Reading a nanobody's interface with PurS

The target is PurS from Bacteroidota, a subunit of the purine biosynthesis enzyme phosphoribosylformylglycinamidine synthase. Every structure here is a prediction, and every verdict on binding is drawn from those structures, with nothing measured.

Target sequence: MQFEVEVNVMPQRALLDPQGRAVKNTLQQAGYQGVVDVRIGKHIVLSLEANSEDEARQQVNTLCAKVLSNPVMEGFEYSIKAL

Starting nanobody: QVQLQESGGGLVQAGGSLRLSCAASGSTYTIFGMGWYRQAPGKEREFVAGIDWNGNTKYADSVKGRFTISRDNAKNTVYLQMNSLKPEDTAVYYCAVSLRQYSNRPLSSERTYDYWGQGTQVTVSS

Folding the sequences together gives this model.
């Protein structure tokens, strides 16, 4: 069976986001002082083959937790659609 | 478009029981979270219970020990068994579902849920 998976990976709210901080500073220096926070993450789309929906769910959770995100620094969310 | 159909509401005497059901249809996405909320007249909508696709559950303190949430993944259906009902449980009960799995967002957050039912009335007489 084939599945389409969409993953969003974001820095955890309480933790450092150097890329977001750098973009915020640049925007404020460019005159956009109303920008008070910037958070930057990754949107990942992948295709997955698995023998069942249960196997796909288990594999996707493992991929997100162990490969696609740093579990110390980031959180994730995902959706799964059967193709 | 996900469609949610609640059933099982009605009038019951205090101390009685009801079982609510909510069937989700029309989704091409996996339904990861399912939950129940309620709203009494003049009050804010509040969380009652939630369940993820693995069967992990969360309950509001006011219903712990009396209400049990369960789901049938093959039918995309969530259930709420309500025992020892009190007049304070009188409300419109809404089911809700999430098409996303979150690593950091709890089942009790309204932002977890993407689709909401139209509600079913539960009335508990004294």
């Amino acid at each position: 069976m084939q599945f389409e998976v969409e993953v969003n990976v974001m820095p955890q709210r309480a933790l450092l986001d150097p890329q977001g901080r750098a973009v915020k500073n640049t925007l404020q220096q460019a005159g956009y002082q109303g920008v008070v926070d910037v958070r930057i993450g990754k949107h990942i789309v992948l295709s997955l083959e698995a023998n069942s929906e249960d196997e796909a769910r288990q594999q996707v959770n493992t991929l997100c937790a162990k490969v696609l995100s740093n579990p110390v620094m980031e959180g994730f969310e995902y959706s799964i659609k059967a193709l | 478009q996900v469609q949610l159909q609640e059933s099982g509401g009605g009038l019951v005497q205090a101390g009685g029981s009801l079982r609510l059901s909510c069937a989700a249809s029309g989704s091409t996405y996996t339904i990861f979270g399912m939950g129940w909320y309620r709203q009494a007249p003049g009050k804010e909508r509040e969380f009652v219970a939630g369940i993820d696709w693995n069967g992990n559950t969360k309950y509001a303190d006011s219903v712990k020990g009396r209400f049990t949430i369960s789901r049938d993944n093959a039918k995309n259906t969530v259930y709420l068994q309500m025992n020892s009902l009190k007049p304070e449980d009188t409300a419109v009960y809404y089911c809700a579902v999430s098409l996303r799995q979150y690593s950091n967002r709890p089942l009790s957050s309204e932002r977890t849920y993407d689709y909401w039912g139209q509600g079913t009335q539960v009335t508990v007489s004294s």

Residues are numbered sequentially along each chain, not by an antibody scheme. The nanobody sits along the target strand that runs from G75 to K81, and against a neighboring helix. In CDR1, T28 touches target K81, Y29 lies on S79 and K81, and T30 rests on R57 while forming a backbone hydrogen bond with I80. Binder F32 meets target R57, Y78 and I80, and W53 of CDR2 also leans on R57.

In CDR3, R100 forms a salt bridge with target E77 and touches Y78, while Y102 lies against E77. Binder Q101 and S103 pair their backbones with target Y78 and F76, respectively. All mutations are in the binder, and each variant is compared with the running best, initially this design.

What does T28->E/T30->E do?

Result: Predicted affinity falls sharply. The threonines touched target K81 and R57, so glutamates might seem natural partners, yet the variant has no reliable pose. Charge may be unwelcome at position 30, next to the target's nonpolar I80, though either mutation could be responsible.

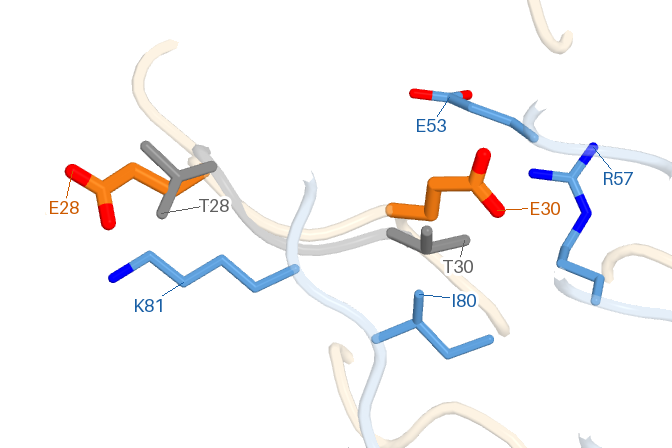
T28->E/T30->E overlaid on the earlier pose near target E53, R57, I80 and K81, with old side chains gray, new ones orange and target residues blue. Each close-up shows one of several predicted models, with close polar atoms joined by dashes; the description keeps to bonds found in a majority of the models.

How does Y29->D/Q101->V fare?

Result: It scores below the running best in the prediction. Tyrosine covered target S79 and K81, whereas the short aspartate only grazes I80 and K81. V101 keeps glutamine's backbone bond and packing with target Y78, so position 29 is the likelier source of the loss.

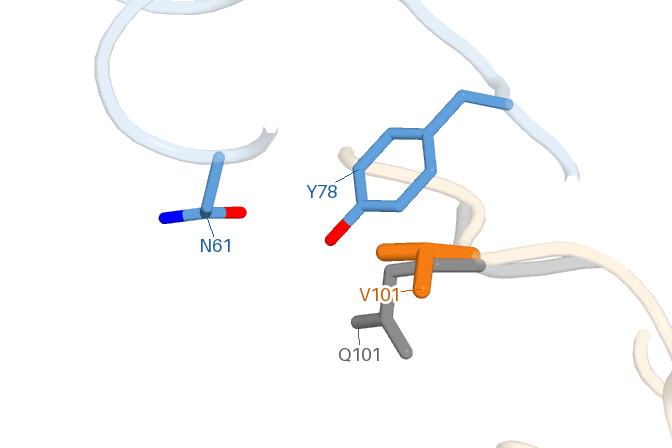
Q101->V with target N61 and Y78.

What happens with T30->L/N104->L?

Result: The pair is predicted to be strongly deleterious. T30 had met target R57 and I80, and N104 had brushed Q12 and G75, but now no trustworthy pose emerges. Adding hydrophobic side chains is evidently no guarantee of better packing.

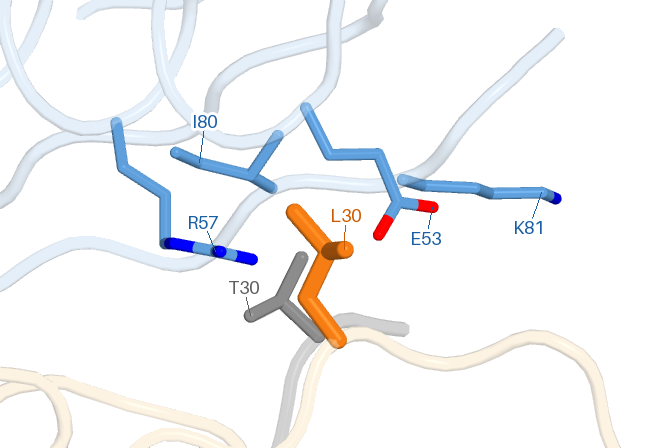
T30->L overlaid on the earlier pose, with target E53, R57, I80 and K81.

Where does I31->L/S103->N land?

Result: It comes out behind in the prediction. I31 had no steady target contact, while S103 both packed and hydrogen-bonded with target F76. The variant cannot be placed with confidence, so contacts cannot tell us which mutation matters.

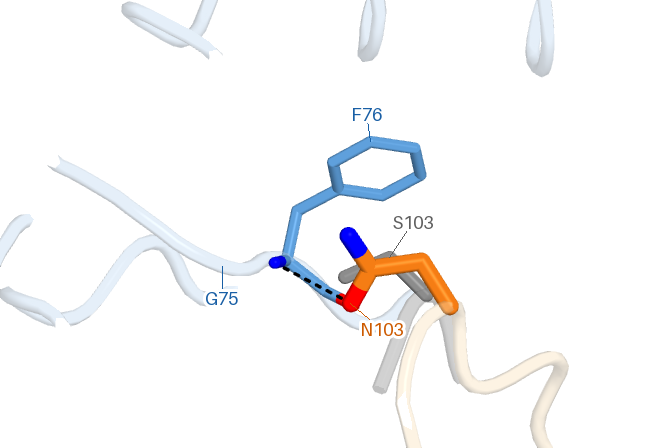
S103->N with target G75 and F76.

What should we expect from L99->R/Q101->V?

Result: Predicted affinity rises, and both mutations enter the running best. Arginine, like leucine before it, only skims target Y78 and S79, and valine preserves the backbone bond and packing with Y78. These contacts do not explain the gain. Valine favors extended backbones and may suit this strand pairing, but it was also in the losing Y29->D variant and is not tested alone.

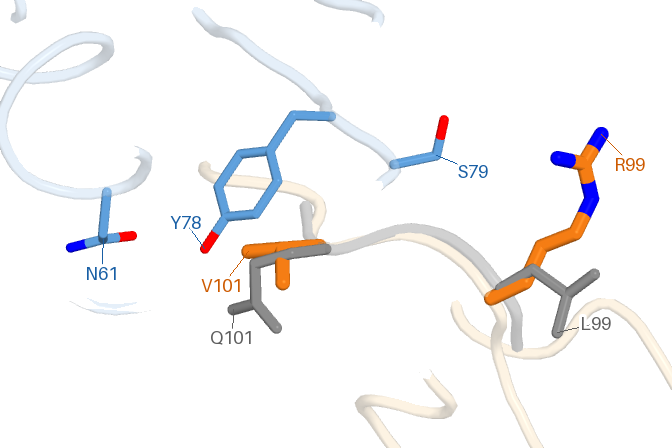
L99->R/Q101->V with target N61, Y78 and S79.

How about Y29->V/G33->A?

Result: The prediction puts it below the running best. Valine makes only glancing contact with target S79, I80 and K81, where tyrosine packed on S79 and K81. Position 33 has no steady contact before or after. Binder W53 gains contact with target D54, and R100 with S79, but this apparently fails to offset the shorter side chain at 29.

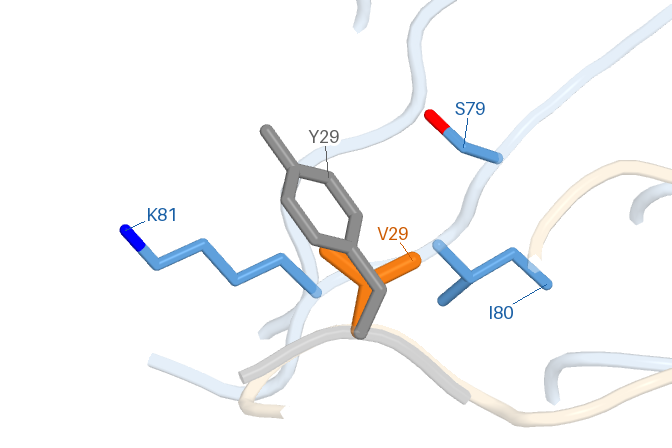
Y29->V with target S79, I80 and K81.

What follows from T30->M/D52->N?

Result: The pair is predicted to be beneficial and is carried forward. In the previous running best, T30 hydrogen-bonded to target E53. Methionine gives that up, keeps the backbone bond with I80, and packs against F3, E53, R57 and I80. Its flexible, unbranched chain plausibly fits between the nonpolar residues and the carbon stems of the charged ones.

Binder I31 also gains a backbone hydrogen bond to target R57, and W53 reaches N61, although framework R71 now lies near the like-charged R57. N52, like the aspartate it replaces, has no steady target contact, but removing a charge could help indirectly, so the credit stays with the pair.

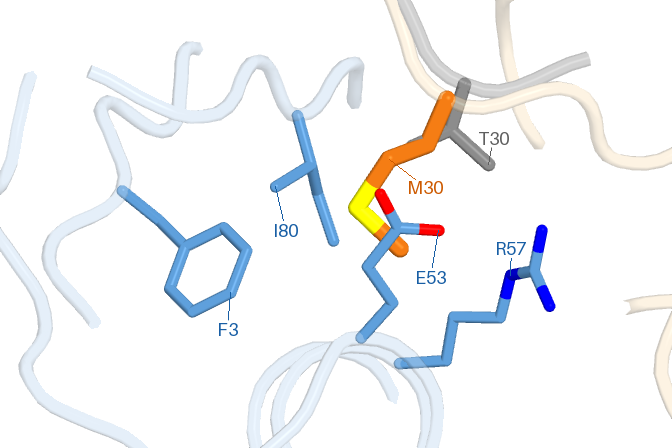
T30->M with target F3, E53, R57 and I80.

What is the effect of Y102->W/S103->N?

Result: Predicted affinity drops. Tryptophan still lies on target E77, and asparagine keeps the bonds to F76 while adding contact with G75. Elsewhere, binder R100 loses its salt bridge with E77, N104 its hydrogen bond to Q12, and W53 its contact with N61. The larger side chains may be accommodated at their neighbors' expense.

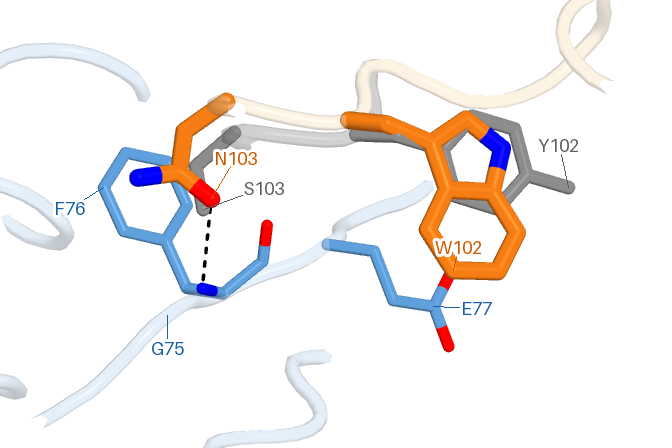
Y102->W/S103->N with target G75, F76 and E77.

How does Y29->M/R99->L compare?

Result: It is predicted to be neutral, and the running best stays. Methionine covers target S79 and K81 as tyrosine did, leucine remains as peripheral as arginine, and binder R100 adds contact with S79. Unless the effects cancel, position 29 does not require a ring, and R99 contributes little.

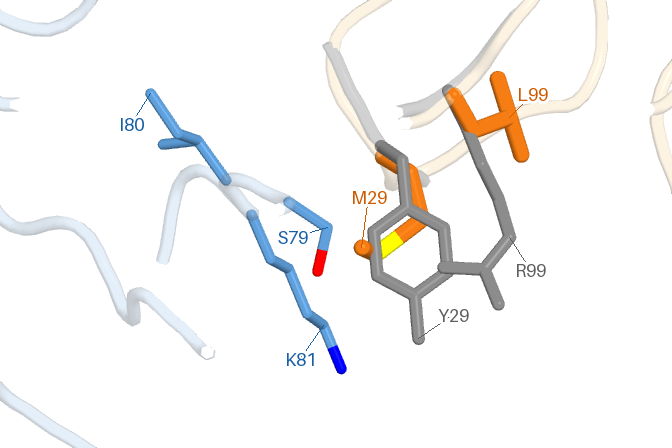
Y29->M/R99->L with target S79, I80 and K81.

What comes of M30->Q/F32->Y?

Result: It falls far behind in the prediction. Glutamine keeps the backbone bond with target I80, touches E53 and hydrogen-bonds to R57, but no longer packs on F3 or I80. Tyrosine retains R57 while losing Y78 and I80. Binder I31 also loses its bond to R57, and W53 leaves Q58 and N61. This patch seems to value nonpolar packing over added polar groups.

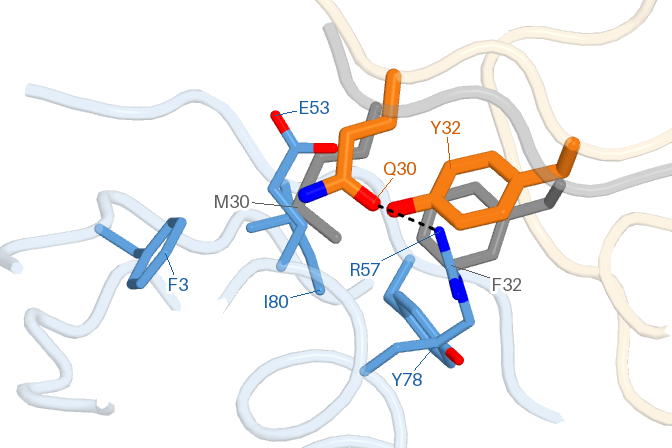
M30->Q/F32->Y with target F3, E53, R57, Y78 and I80.

What do we get from R100->F/S103->L?

Result: Predicted affinity falls steeply, and no dependable pose remains. Phenylalanine cannot reproduce arginine's salt bridge with target E77, and leucine lacks serine's hydroxyl beside the F76 backbone. Either loss could plausibly loosen CDR3.

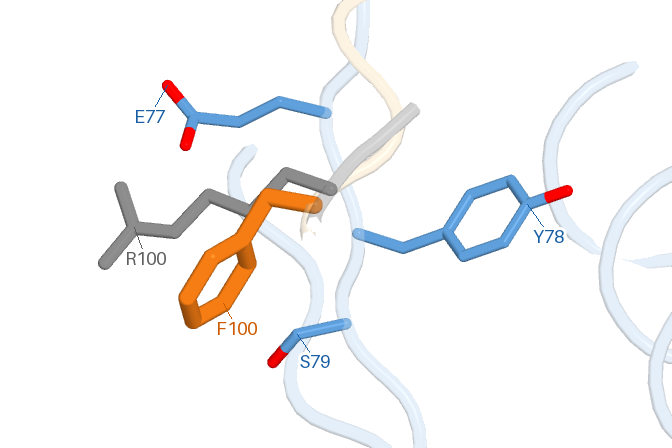
R100->F overlaid on the earlier pose, with target E77, Y78 and S79.

Where does T28->D/Y102->K leave us?

Result: It scores far below the running best in the prediction. Aspartate packs on target K81, which threonine by now only brushed, and lysine takes tyrosine's place against E77. Neither forms a salt bridge, despite the complementary charges. Meanwhile binder S103 loses its hydrogen bonds to F76 and R100 its packing on Y78, suggesting that CDR3 is less well seated.

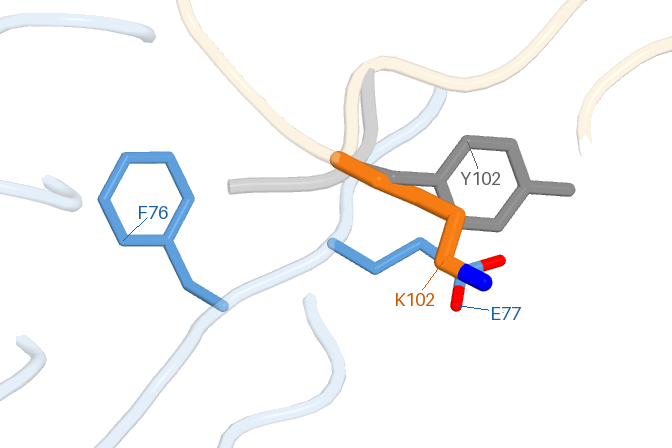
Y102->K with target F76 and E77.

How does M30->S/V101->Q turn out?

Result: The prediction is strongly unfavorable, and the pose becomes uncertain. Serine is too short to span methionine's contacts with target F3, E53, R57 and I80. Glutamine at 101 paired with Y78 in the starting design, which makes position 30 the stronger suspect without proving it.

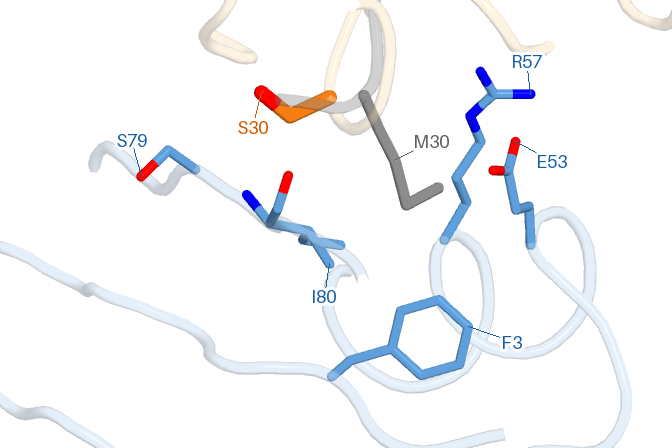
M30->S overlaid on the earlier pose, with target F3, E53, R57, S79 and I80.

What about Y29->F/R100->A?

Result: Predicted affinity falls a long way, with no convincing pose. Phenylalanine keeps the ring that lay on target S79 and K81, whereas alanine removes the side chain that reached E77 and Y78. Since methionine appeared tolerable at 29, the loss of R100 is the more probable cause.

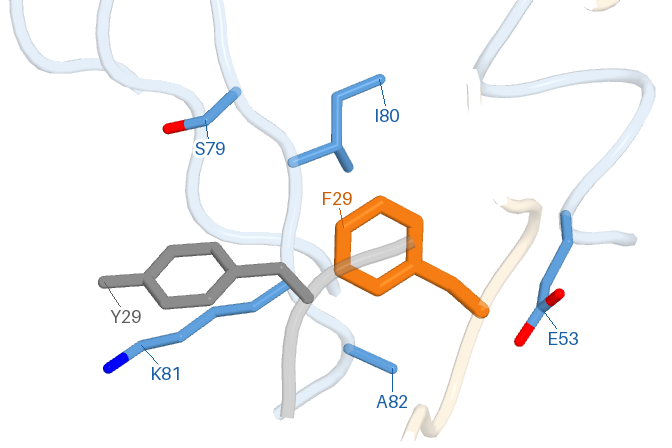
Y29->F overlaid on the earlier pose, with target E53, S79, I80, K81 and A82.

What does M30->I/S103->G bring?

Result: It comes out well behind in the prediction. Isoleucine contacts the same target residues as methionine, and binder T28 gains a backbone bond with A82. Glycine keeps the backbone pairing with target F76 but loses serine's packing and additional hydrogen bond there, and binder N104 lets go of Q12. The visible damage is in CDR3, though isoleucine may also fit less well.

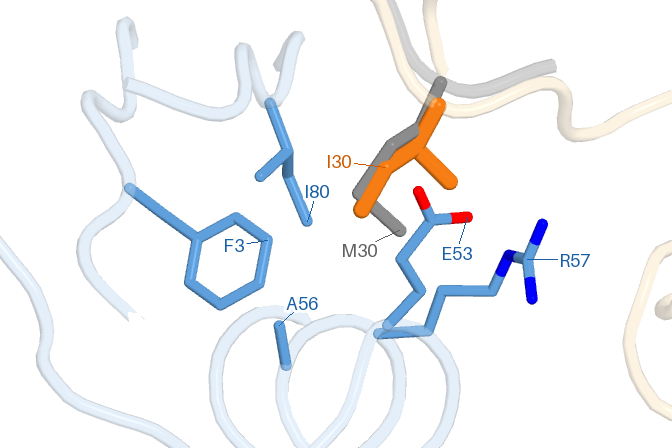
M30->I with target F3, E53, A56, R57 and I80.

How is Y29->A/S103->G judged?

Result: It is predicted to be highly deleterious, and the binder has no settled position. The mutations strip away the ring on target S79 and K81 and the serine side chain at F76. Glycine also adds flexibility, so both ends of the contact along the strand may weaken together.

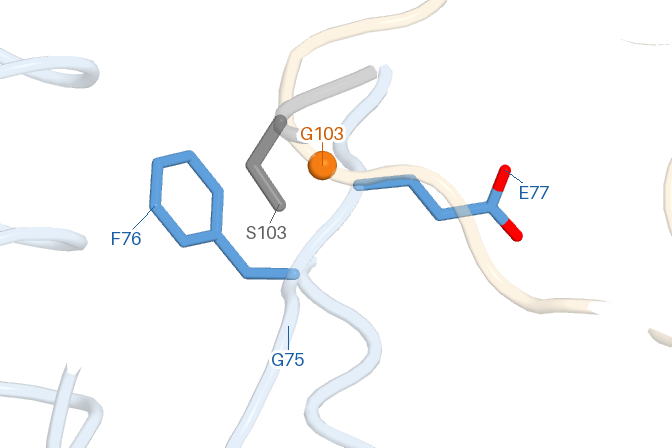
S103->G with target G75, F76 and E77.

What happens on making M30->F/F32->L?

Result: Predicted affinity drops heavily, leaving no credible pose. M30 and F32 both packed on target R57 and I80, with F32 also reaching Y78. The replacements are still hydrophobic, which suggests that shape matters here too: a rigid ring may crowd position 30, or leucine may underfill position 32.

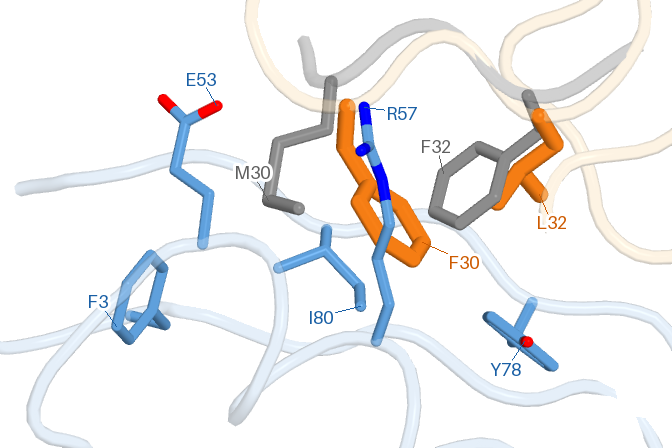
M30->F/F32->L overlaid on the earlier pose, with target F3, E53, R57, Y78 and I80.

What is the verdict on V101->A/Y102->V?

Result: The prediction places it far below the running best, without a reliable pose. Both mutations shrink side chains that lay on the target strand, V101 on Y78 and Y102 on E77. Alanine could still make the backbone bond, but that pairing may depend on the packing around it.

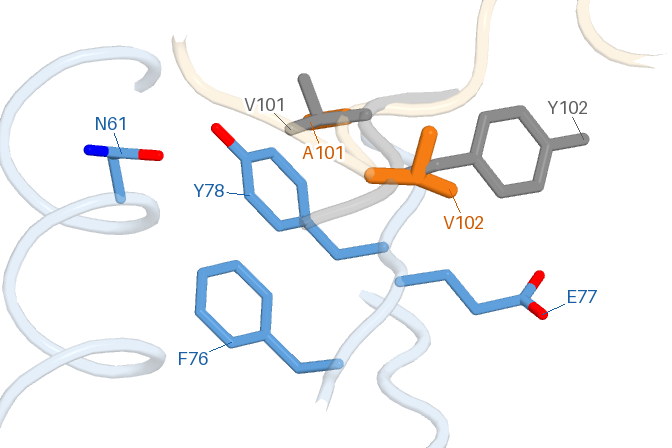
V101->A/Y102->V overlaid on the earlier pose, with target N61, F76, E77 and Y78.

The overall best design carries T30->M/D52->N/L99->R/Q101->V. It is predicted to bind far better than the start, with moderate confidence in its modelled interface.

Final nanobody: QVQLQESGGGLVQAGGSLRLSCAASGSTYMIFGMGWYRQAPGKEREFVAGINWNGNTKYADSVKGRFTISRDNAKNTVYLQMNSLKPEDTAVYYCAVSRRVYSNRPLSSERTYDYWGQGTQVTVSS

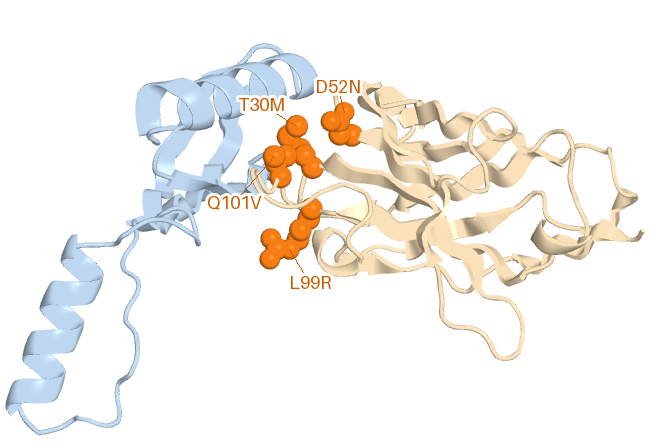
The whole final complex, with the target pale blue, the binder pale orange and the side chains that differ from the start as orange spheres.

So what does this target want from a binder? The predictions favor backbone pairing along its strand, from binder positions 103, 101 and 30 to target F76, Y78 and I80, supported by well-fitted side chains. In CDR1 they favor methionine at 30, reaching target F3, E53, R57 and I80, phenylalanine at 32, and a large side chain such as tyrosine or methionine at 29, over S79 and K81. Binder W53 covers the helix at target R57, Q58 and N61.

In CDR3 they favor arginine at 100 for target E77, valine at 101 on Y78, tyrosine at 102, and a small hydrogen-bonding serine at 103, with N104 reaching target Q12. Binder positions 52 and 99 make little direct contact, and their roles remain uncertain.

The predictions discourage shortening the side chain at 29, adding polar groups at 30 and 32, swapping hydrophobic residues without regard to shape, replacing R100 or S103, and adding charges merely because an opposite charge is nearby. Since every variant changes a pair of residues, each single-position preference remains an inference.